# Mutating a nanobody against a group II intron maturase domain protein

A proline set within a helix marks this site on the group II intron maturase-specific domain-containing protein from Actinomycetes. Beside it lies a mostly helical surface rich in arginine. The binder is a 121-residue nanobody. All structures and binding outcomes here are computed, and none has been measured.

Target sequence: MMFTAFLPAISNQALKRLSKTVRSWGLHRRTAQESSDLARTVNPVVRGWMNYYGRFYRSALYPLLDRINTYLLRWIQKKYRVGTKQALRRLARGHTSRPKYFAHWTWAAPAGARLRTTRAV

Starting nanobody: QVQLVESGGGLVQAGGSLRLSCAASGFTDSILIVHWYRQAPGKEREWVAAITYILDNIHYADSVKGRFTISRDNAKNTVYLQMNSLKPEDTAVYYCNVEVLDDDDDDYDYWGQGTQVTVSS

In silico complex, binder last:
Amino acid sequence: MMFTAFLPAISNQALKRLSKTVRSWGLHRRTAQESSDLARTVNPVVRGWMNYYGRFYRSALYPLLDRINTYLLRWIQKKYRVGTKQALRRLARGHTSRPKYFAHWTWAAPAGARLRTTRAV
Amino acid sequence: QVQLVESGGGLVQAGGSLRLSCAASGFTDSILIVHWYRQAPGKEREWVAAITYILDNIHYADSVKGRFTISRDNAKNTVYLQMNSLKPEDTAVYYCNVEVLDDDDDDYDYWGQGTQVTVSS
């Protein structure tokens, strides 16, 4: 997908198309794959979005980036047959040990780490 | 049958406060993200805030950071937008938007009918 040089702001329609792209990956259904395969699929595309939109429209991307984290959570749940609490714990540990493993983790950490941090403020 | 009912809009003087509510019922799929959007006359609909249900992450547009607070009450299936320090430029119809996550990767979101917020100088 190529973006035009005239795009001054990210539109709601563009955000919905990006969300549809994320949904089309079906990350949560890829239980035969490893996390490195998921990162290989996600990172080149998401890095492009972060670079293209991130200078001026970063805050509008955050819900999209959290959508990716939610699919990763469901992938953990399905692949390892664990409930939400254990899946969140695994996702948070993955982020803590490798905070750049998914490109978007530099901007949007999984909820487990964020929940414990936001209580202090 | 899915229903989204916004309430809490009204007329308020600049510097005042309002709390919007989005009451959700009838959902059969897991709620992924609840957004607030707004649309001023003659302008495009603009994203305001979001809360990710499973991750419990909260995000705001830059124009409302520090003034607006999104929260939820799971017992009531309701999301709130507390709007403080209101400005005339916050005048808009405010919409609740709910994205659901299903296993078929279908793009389902639901919109409320909107609630008018008018901020006078």
């Amino acid at each position: 997908m190529m973006f035009t040089a005239f795009l001054p702001a990210i539109s709601n329609q563009a955000l919905k198309r990006l969300s549809k792209t994320v949904r089309s990956w079906g990350l949560h259904r890829r239980t035969a794959q490893e996390s490195s395969d998921l990162a290989r699929t996600v990172n080149p595309v998401v890095r492009g979005w972060m670079n293209y939109y991130g200078r001026f429209y970063r805050s509008a991307l955050y819900p999209l980036l959290d959508r990716i984290n939610t699919y990763l959570l469901r992938w953990i749940q399905k692949k390892y047959r664990v409930g939400t609490k254990q899946a969140l714990r695994r996702l948070a540990r993955g982020h803590t040990s490798r905070p750049k493993y998914f490109a978007h983790w530099t901007w949007a950490a999984p909820a487990g780490a964020r929940l414990r941090t936001t209580r202090a403020v | 049958q899915v229903q989204l009912v916004e309430s809490g809009g009204g007329l308020v003087q600049a510097g005042g406060s309002l709390r919007l509510s989005c009451a959700a019922s009838g959902f059969t799929d897991s709620i992924l993200i609840v957004h607030w959007y707004r649309q001023a006359p003659g302008k495009e609909r603009e994203w305001v805030a979001a809360i990710t249900y499973i991750l419990d992450n909260i995000h705001y547009a830059d124009s409302v950071k520090g003034r607006f607070t999104i929260s939820r009450d799971n017992a009531k299936n309701t999301v709130y937008l507390q709007m403080n320090s209101l400005k005339p430029e916050d005048t808009a119809v405010y919409y609740c938007n709910v994205e659901v996550l299903d296993d078929d990767d279908d793009d389902y979101d639901y919109w409320g009918q909107g609630t008018q917020v008018t901020v006078s100088s």

Numbering runs sequentially along each chain, without an antibody scheme. The proline, target P63, is cupped by binder I33, H35, W47 and A50. CDR2 gathers around target D66, while acidic CDR3 residues pair with target K16, R23, R29, R67 and R74. Each candidate is built on, and compared with, the best design so far, called the incumbent.

Candidate 1. Predicted affinity for the Y53L+L101Y variant goes up. In CDR3, Y101 keeps the leucine's packing against target Y71 and R74 and adds a hydrogen bond to R74. Position 53 in CDR2 has no steady target contact with either side chain, though neighboring I54 now reaches target T84. Either mutation could be responsible, and both carry forward.

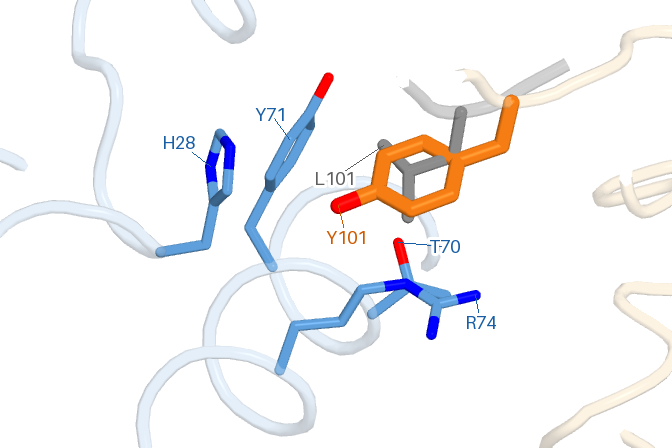
L101Y, with the old side chain in gray, the new one in orange, and target H28, T70, Y71 and R74 in blue. Only one of the repeated predictions is pictured each time, with dashes for its possible hydrogen bonds; the text goes by what most predictions agree on, which may be fewer bonds.

Candidate 2. The binder receives N57W+D109G, and the predicted outcome is a steep decline in binding. In the incumbent, N57 of CDR2 hydrogen-bonds to target D66 and the backbone of A109 and G112, while D109 of CDR3 forms a salt bridge with target K16. The variant cannot be placed reliably on the target. Tryptophan may be too bulky, and glycine removes a charge, but the effects cannot be separated.

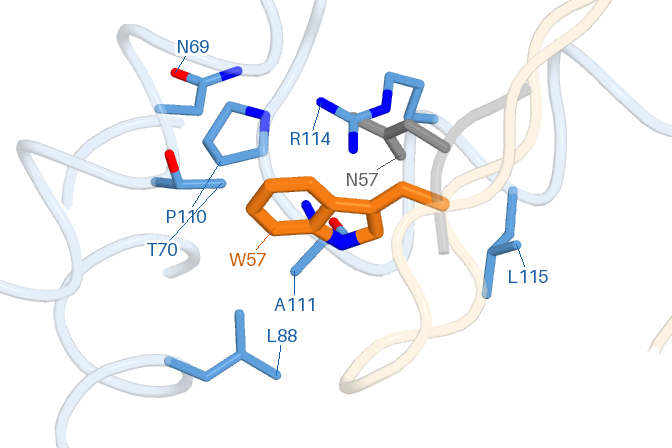
N57W beside target N69, T70, P110, A111 and R114.

Candidate 3. Computed affinity following H59M+D107Y turns out lower. In CDR2, M59 still rests on target Y62 but lacks the histidine's hydrogen bond to D66. In CDR3, D107 forms salt bridges with target R23 and R67 and a hydrogen bond to Y71, whereas tyrosine only packs against R67. Binder D105 finds new partners in target H28, R74 and K78, apparently too little compensation.

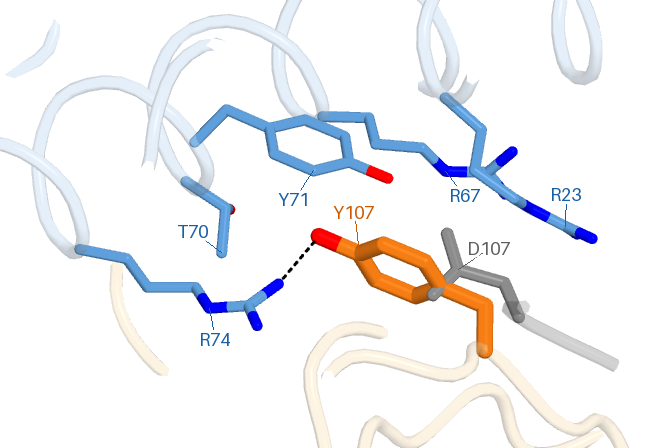
D107Y among target R23, R67, Y71 and R74.

Candidate 4. In the modelled complex, D56V+N57M is a strongly affinity-reducing change. Valine cannot keep D56's salt bridge to target R114, and methionine lacks the amide through which N57 bonds to the target. Losing adjacent polar groups in CDR2 may be the cause, but no dependable binding arrangement emerges to check this against.

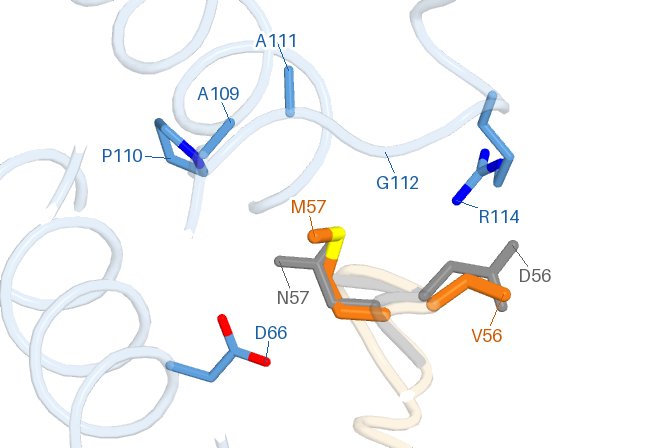
D56V and N57M near target D66, A109, G112 and R114.

Candidate 5. The A50V+Y101F variant is expected to leave the nanobody less able to bind. V50 in CDR2 touches target P63 as alanine does. F101, lacking the hydroxyl, loses the hydrogen bond to target R74 and moves from Y71 and R74 to R67 and T70. That move, or extra bulk against the proline, could account for the decline.

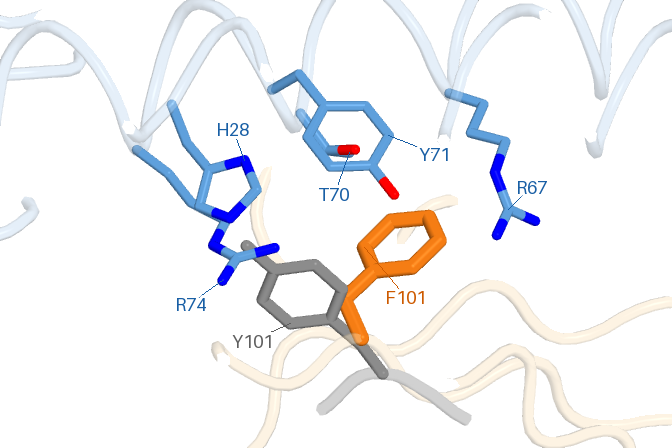
Y101F with target R67, T70, Y71 and R74.

Candidate 6. Relative to the incumbent, E99P+Y101L is predicted to disfavor complex formation. Proline at CDR3 position 99 replaces a salt bridge to target R67 with simple packing, and may also constrain the loop. L101 lies against target R67 and Y71 without the tyrosine's bond to R74. Both mutations thus give up a polar link to an arginine.

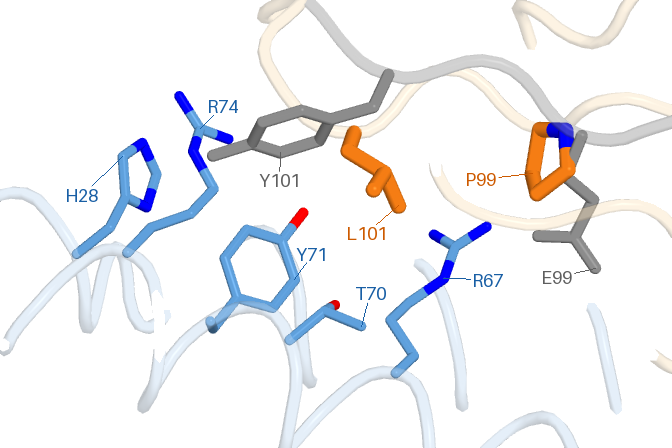
E99P and Y101L facing target R67, Y71 and R74.

Candidate 7. Predicted affinity for the L32I+Y101L variant rises sharply. In CDR1, L32 only grazes target R67 and T70, while isoleucine, branched closer to the backbone, packs against both. L101 stays on target Y71 and R74 without the hydrogen bond, and the backbone of binder V100 gains a bond to R67. A closer fit around R67 plausibly explains the gain, though neither mutation is tested alone. This becomes the incumbent, with position 101 back to its original leucine.

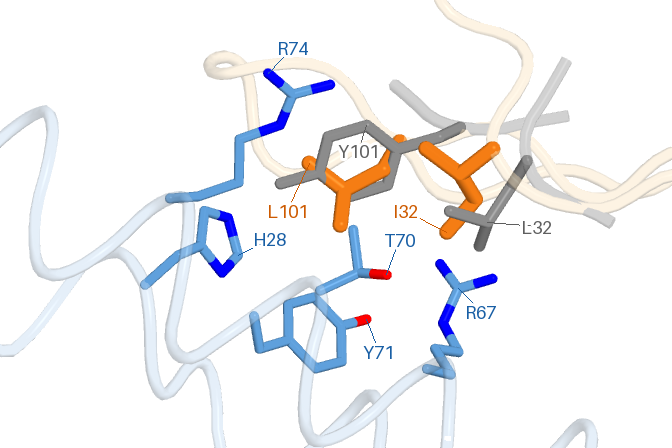
L32I and Y101L alongside target R67, T70, Y71 and R74.

Candidate 8. The single mutation D107S is made, and the computed result is a large loss of binding. The incumbent's aspartate forms a salt bridge with target R67 and a hydrogen bond to Y71. Serine turns to target R23 instead, and the backbone bonds from binder V100 to R67 and binder L55 to target G112 disappear. The carboxylate seems to help seat CDR3.

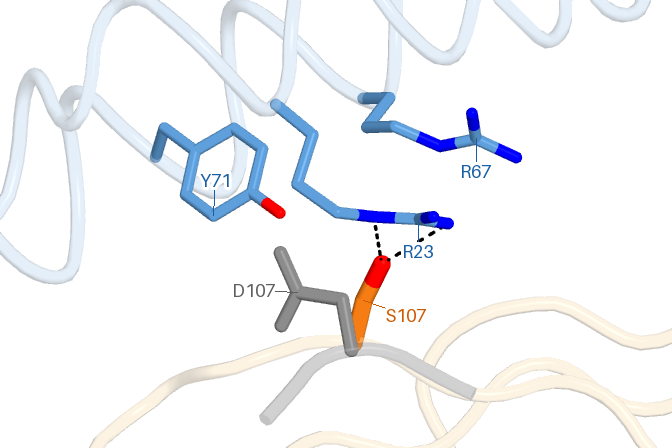
D107S with target R23, R67 and Y71.

Candidate 9. Modelled affinity following D107E turns out much lower. Glutamate retains the salt bridge to target R67 and contacts R23, but the hydrogen bond to Y71 goes. Binder I32 comes away from target R67 and T70, and binder V100 loses its backbone bond. Charge alone appears insufficient: one extra methylene may disturb the whole arrangement around R67.

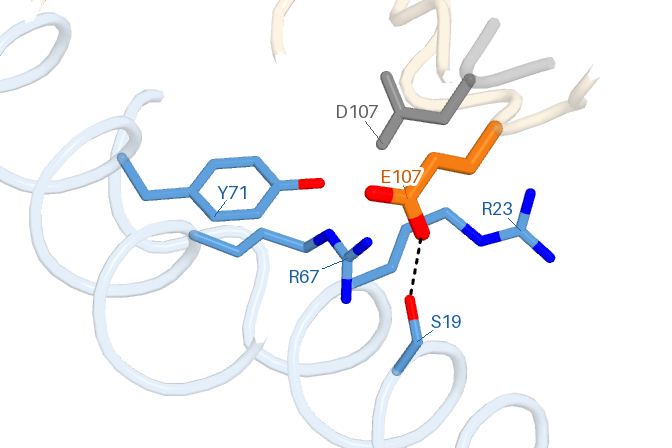
D107E with target S19, R23, R67 and Y71.

Candidate 10. For the predicted complex, L55H+D107Y greatly reduces affinity. In CDR2, L55 packs against target D66 and N69 and shares a backbone hydrogen bond with G112. Histidine keeps only N69 and adds A111. Y107 leans on target R67 without the aspartate's polar bonds, so both loops may contribute to the loss.

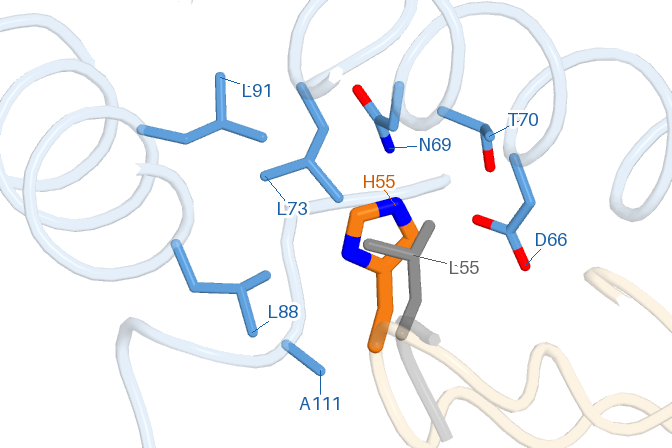
L55H near target D66, N69, T70 and A111.

Candidate 11. The I54Y+D107Y variant is expected to be far less able to bind. Y54 in CDR2 meets target L73 and T84, just as isoleucine does. Y107 trades the salt bridge and hydrogen bond for packing against target R23 and R67. The nanobody shifts, and binder L55 and N57 lose their bonds to target G112, suggesting that one or both rings fit poorly.

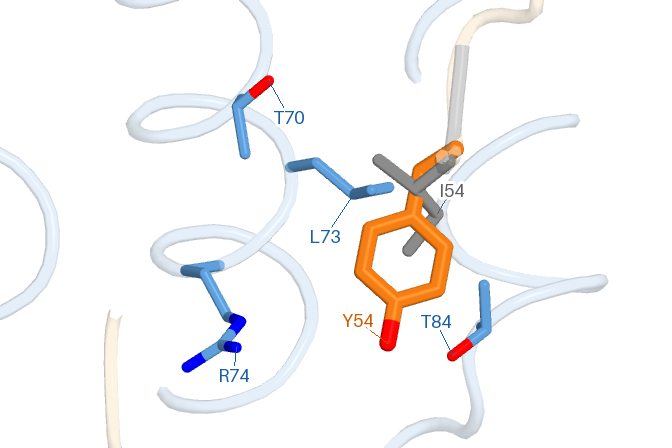
I54Y beside target T70, L73, R74 and T84.

Candidate 12. Compared with the incumbent, I33E is computed to make complex formation less favorable. In CDR1, I33 packs against target P63 and R67. Glutamate gains a salt bridge to R67 but leaves the proline, and binder I32 also loses touch with R67. The new charge pair seems worth less than the nonpolar packing it displaces.

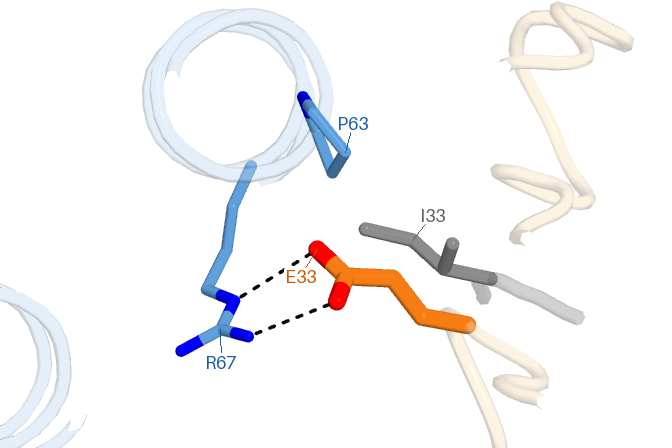
I33E with target P63 and R67.

Candidate 13. Predicted affinity for the V100L variant stays about the same. This CDR3 residue bonds to target R67 through its backbone, which either side chain allows. Elsewhere, binder L101 gains a backbone bond to target Y71 and binder D109 pairs with target K16, while binder L55 loses its bond to G112. The incumbent stays.

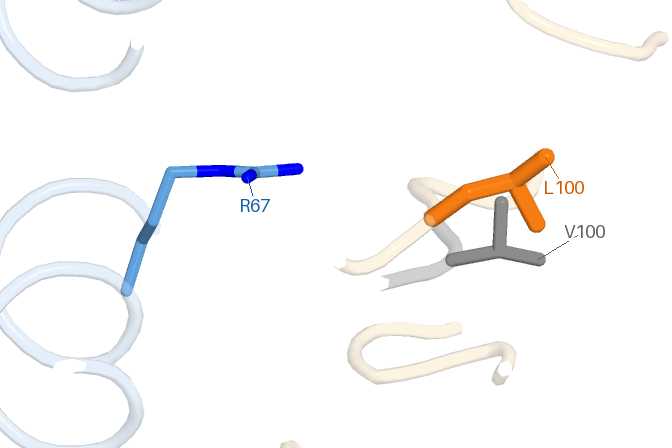
V100L next to target R67.

Candidate 14. The binder takes H35Y+D107N, and the modelled outcome is a decline in binding. Y35 in CDR1 preserves the histidine's contact with target P63. N107 resembles aspartate in size but is neutral, and it holds no steady target contact. Binder I33 and V100 also let go of target R67, making the missing charge a likely, though unisolated, cause.

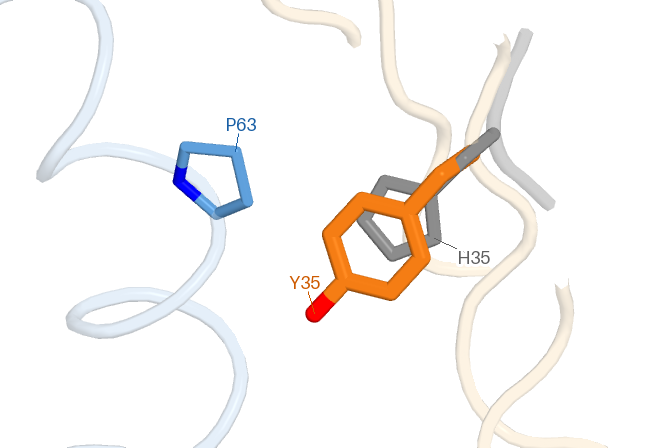
H35Y next to target P63.

Candidate 15. Computed affinity after L55S+D107I turns out far lower. S55 keeps the backbone bond to target G112 but gives up packing against D66 and N69. I107 touches target R67, T70 and Y71 and bonds through its backbone to R23 and Y71, yet cannot form a salt bridge. The nanobody shifts, and its new contacts apparently fail to replace the old.

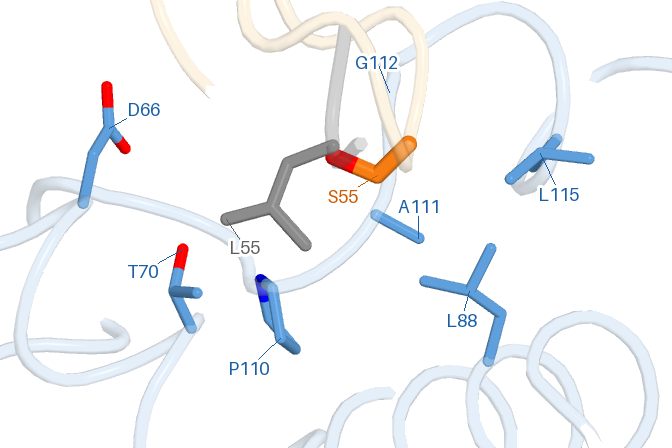
L55S among target D66, T70, A111 and G112.

Candidate 16. In the modelled complex, N57L is an affinity-enhancing change. Leucine gives up the asparagine's hydrogen bonds and packs against target D66, A111 and G112. Binder H59 gains packing against D66, while binder D105 and Y108 add contacts with target R23 and S19, respectively. Leucine's compact, branched shape may suit this spot better than tryptophan or methionine, although each of those comes with a second mutation. N57L joins the incumbent.

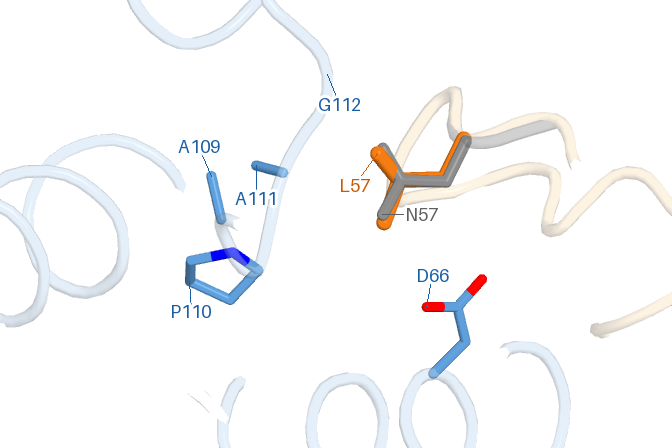
N57L with target D66, A109, A111 and G112.

Candidate 17. The I33V+Y108F variant is predicted to leave the binder less able to hold the target. The shorter V33 only brushes target P63. In CDR3, F108 keeps the tyrosine's contacts with target S19 and R23 but exchanges K16 for K20. Thinner packing on the proline or the missing hydroxyl could be responsible, and neither mutation is kept.

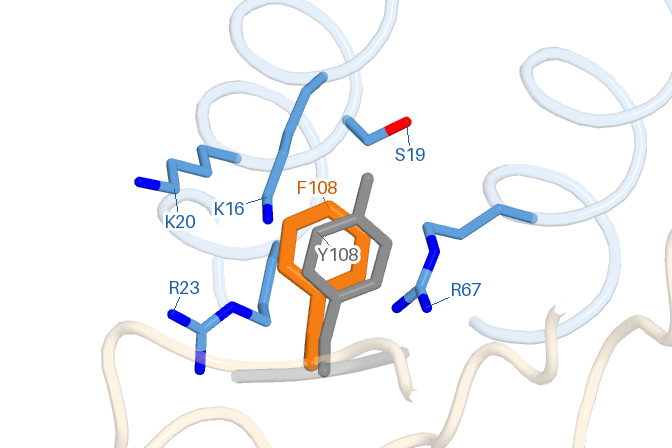
Y108F near target K16, S19, K20 and R23.

The best design is candidate 16, which carries L32I+Y53L+N57L relative to the start. It is predicted to bind far better than the starting nanobody, and its interface is modelled with confidence.

Final nanobody: QVQLVESGGGLVQAGGSLRLSCAASGFTDSIIIVHWYRQAPGKEREWVAAITLILDLIHYADSVKGRFTISRDNAKNTVYLQMNSLKPEDTAVYYCNVEVLDDDDDDYDYWGQGTQVTVSS

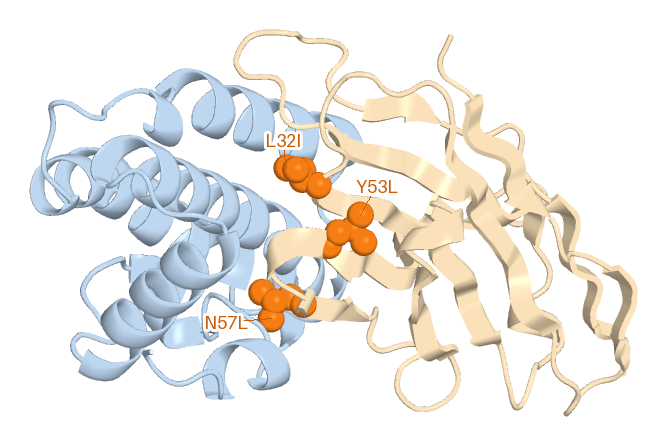
The whole final complex, with the target in pale blue, the binder in pale orange and the side chains that differ from the start as orange spheres.

The predictions favor a binder that covers target P63 with nonpolar and aromatic side chains, here I33, H35, W47 and A50. Around target R67, they favor packing from binder I32, a salt bridge from E99 and a backbone bond from position 100, where valine and leucine both serve. Aspartate is preferred at binder position 107: every candidate replacing it fares worse, even with glutamate, although the final model shows no steady contact there.

In CDR2, the favored design has T52 and H59 hydrogen-bonding to target D66, aliphatic side chains at positions 54, 55 and 57, and D56 paired with target R114. The predictions argue against a negative charge at binder position 33 and, less certainly because the mutations come in pairs, against shortening that residue, making position 55 polar or putting tryptophan at 57. Even on this arginine-rich surface, they favor an acid only where its length and placement preserve the neighboring packing.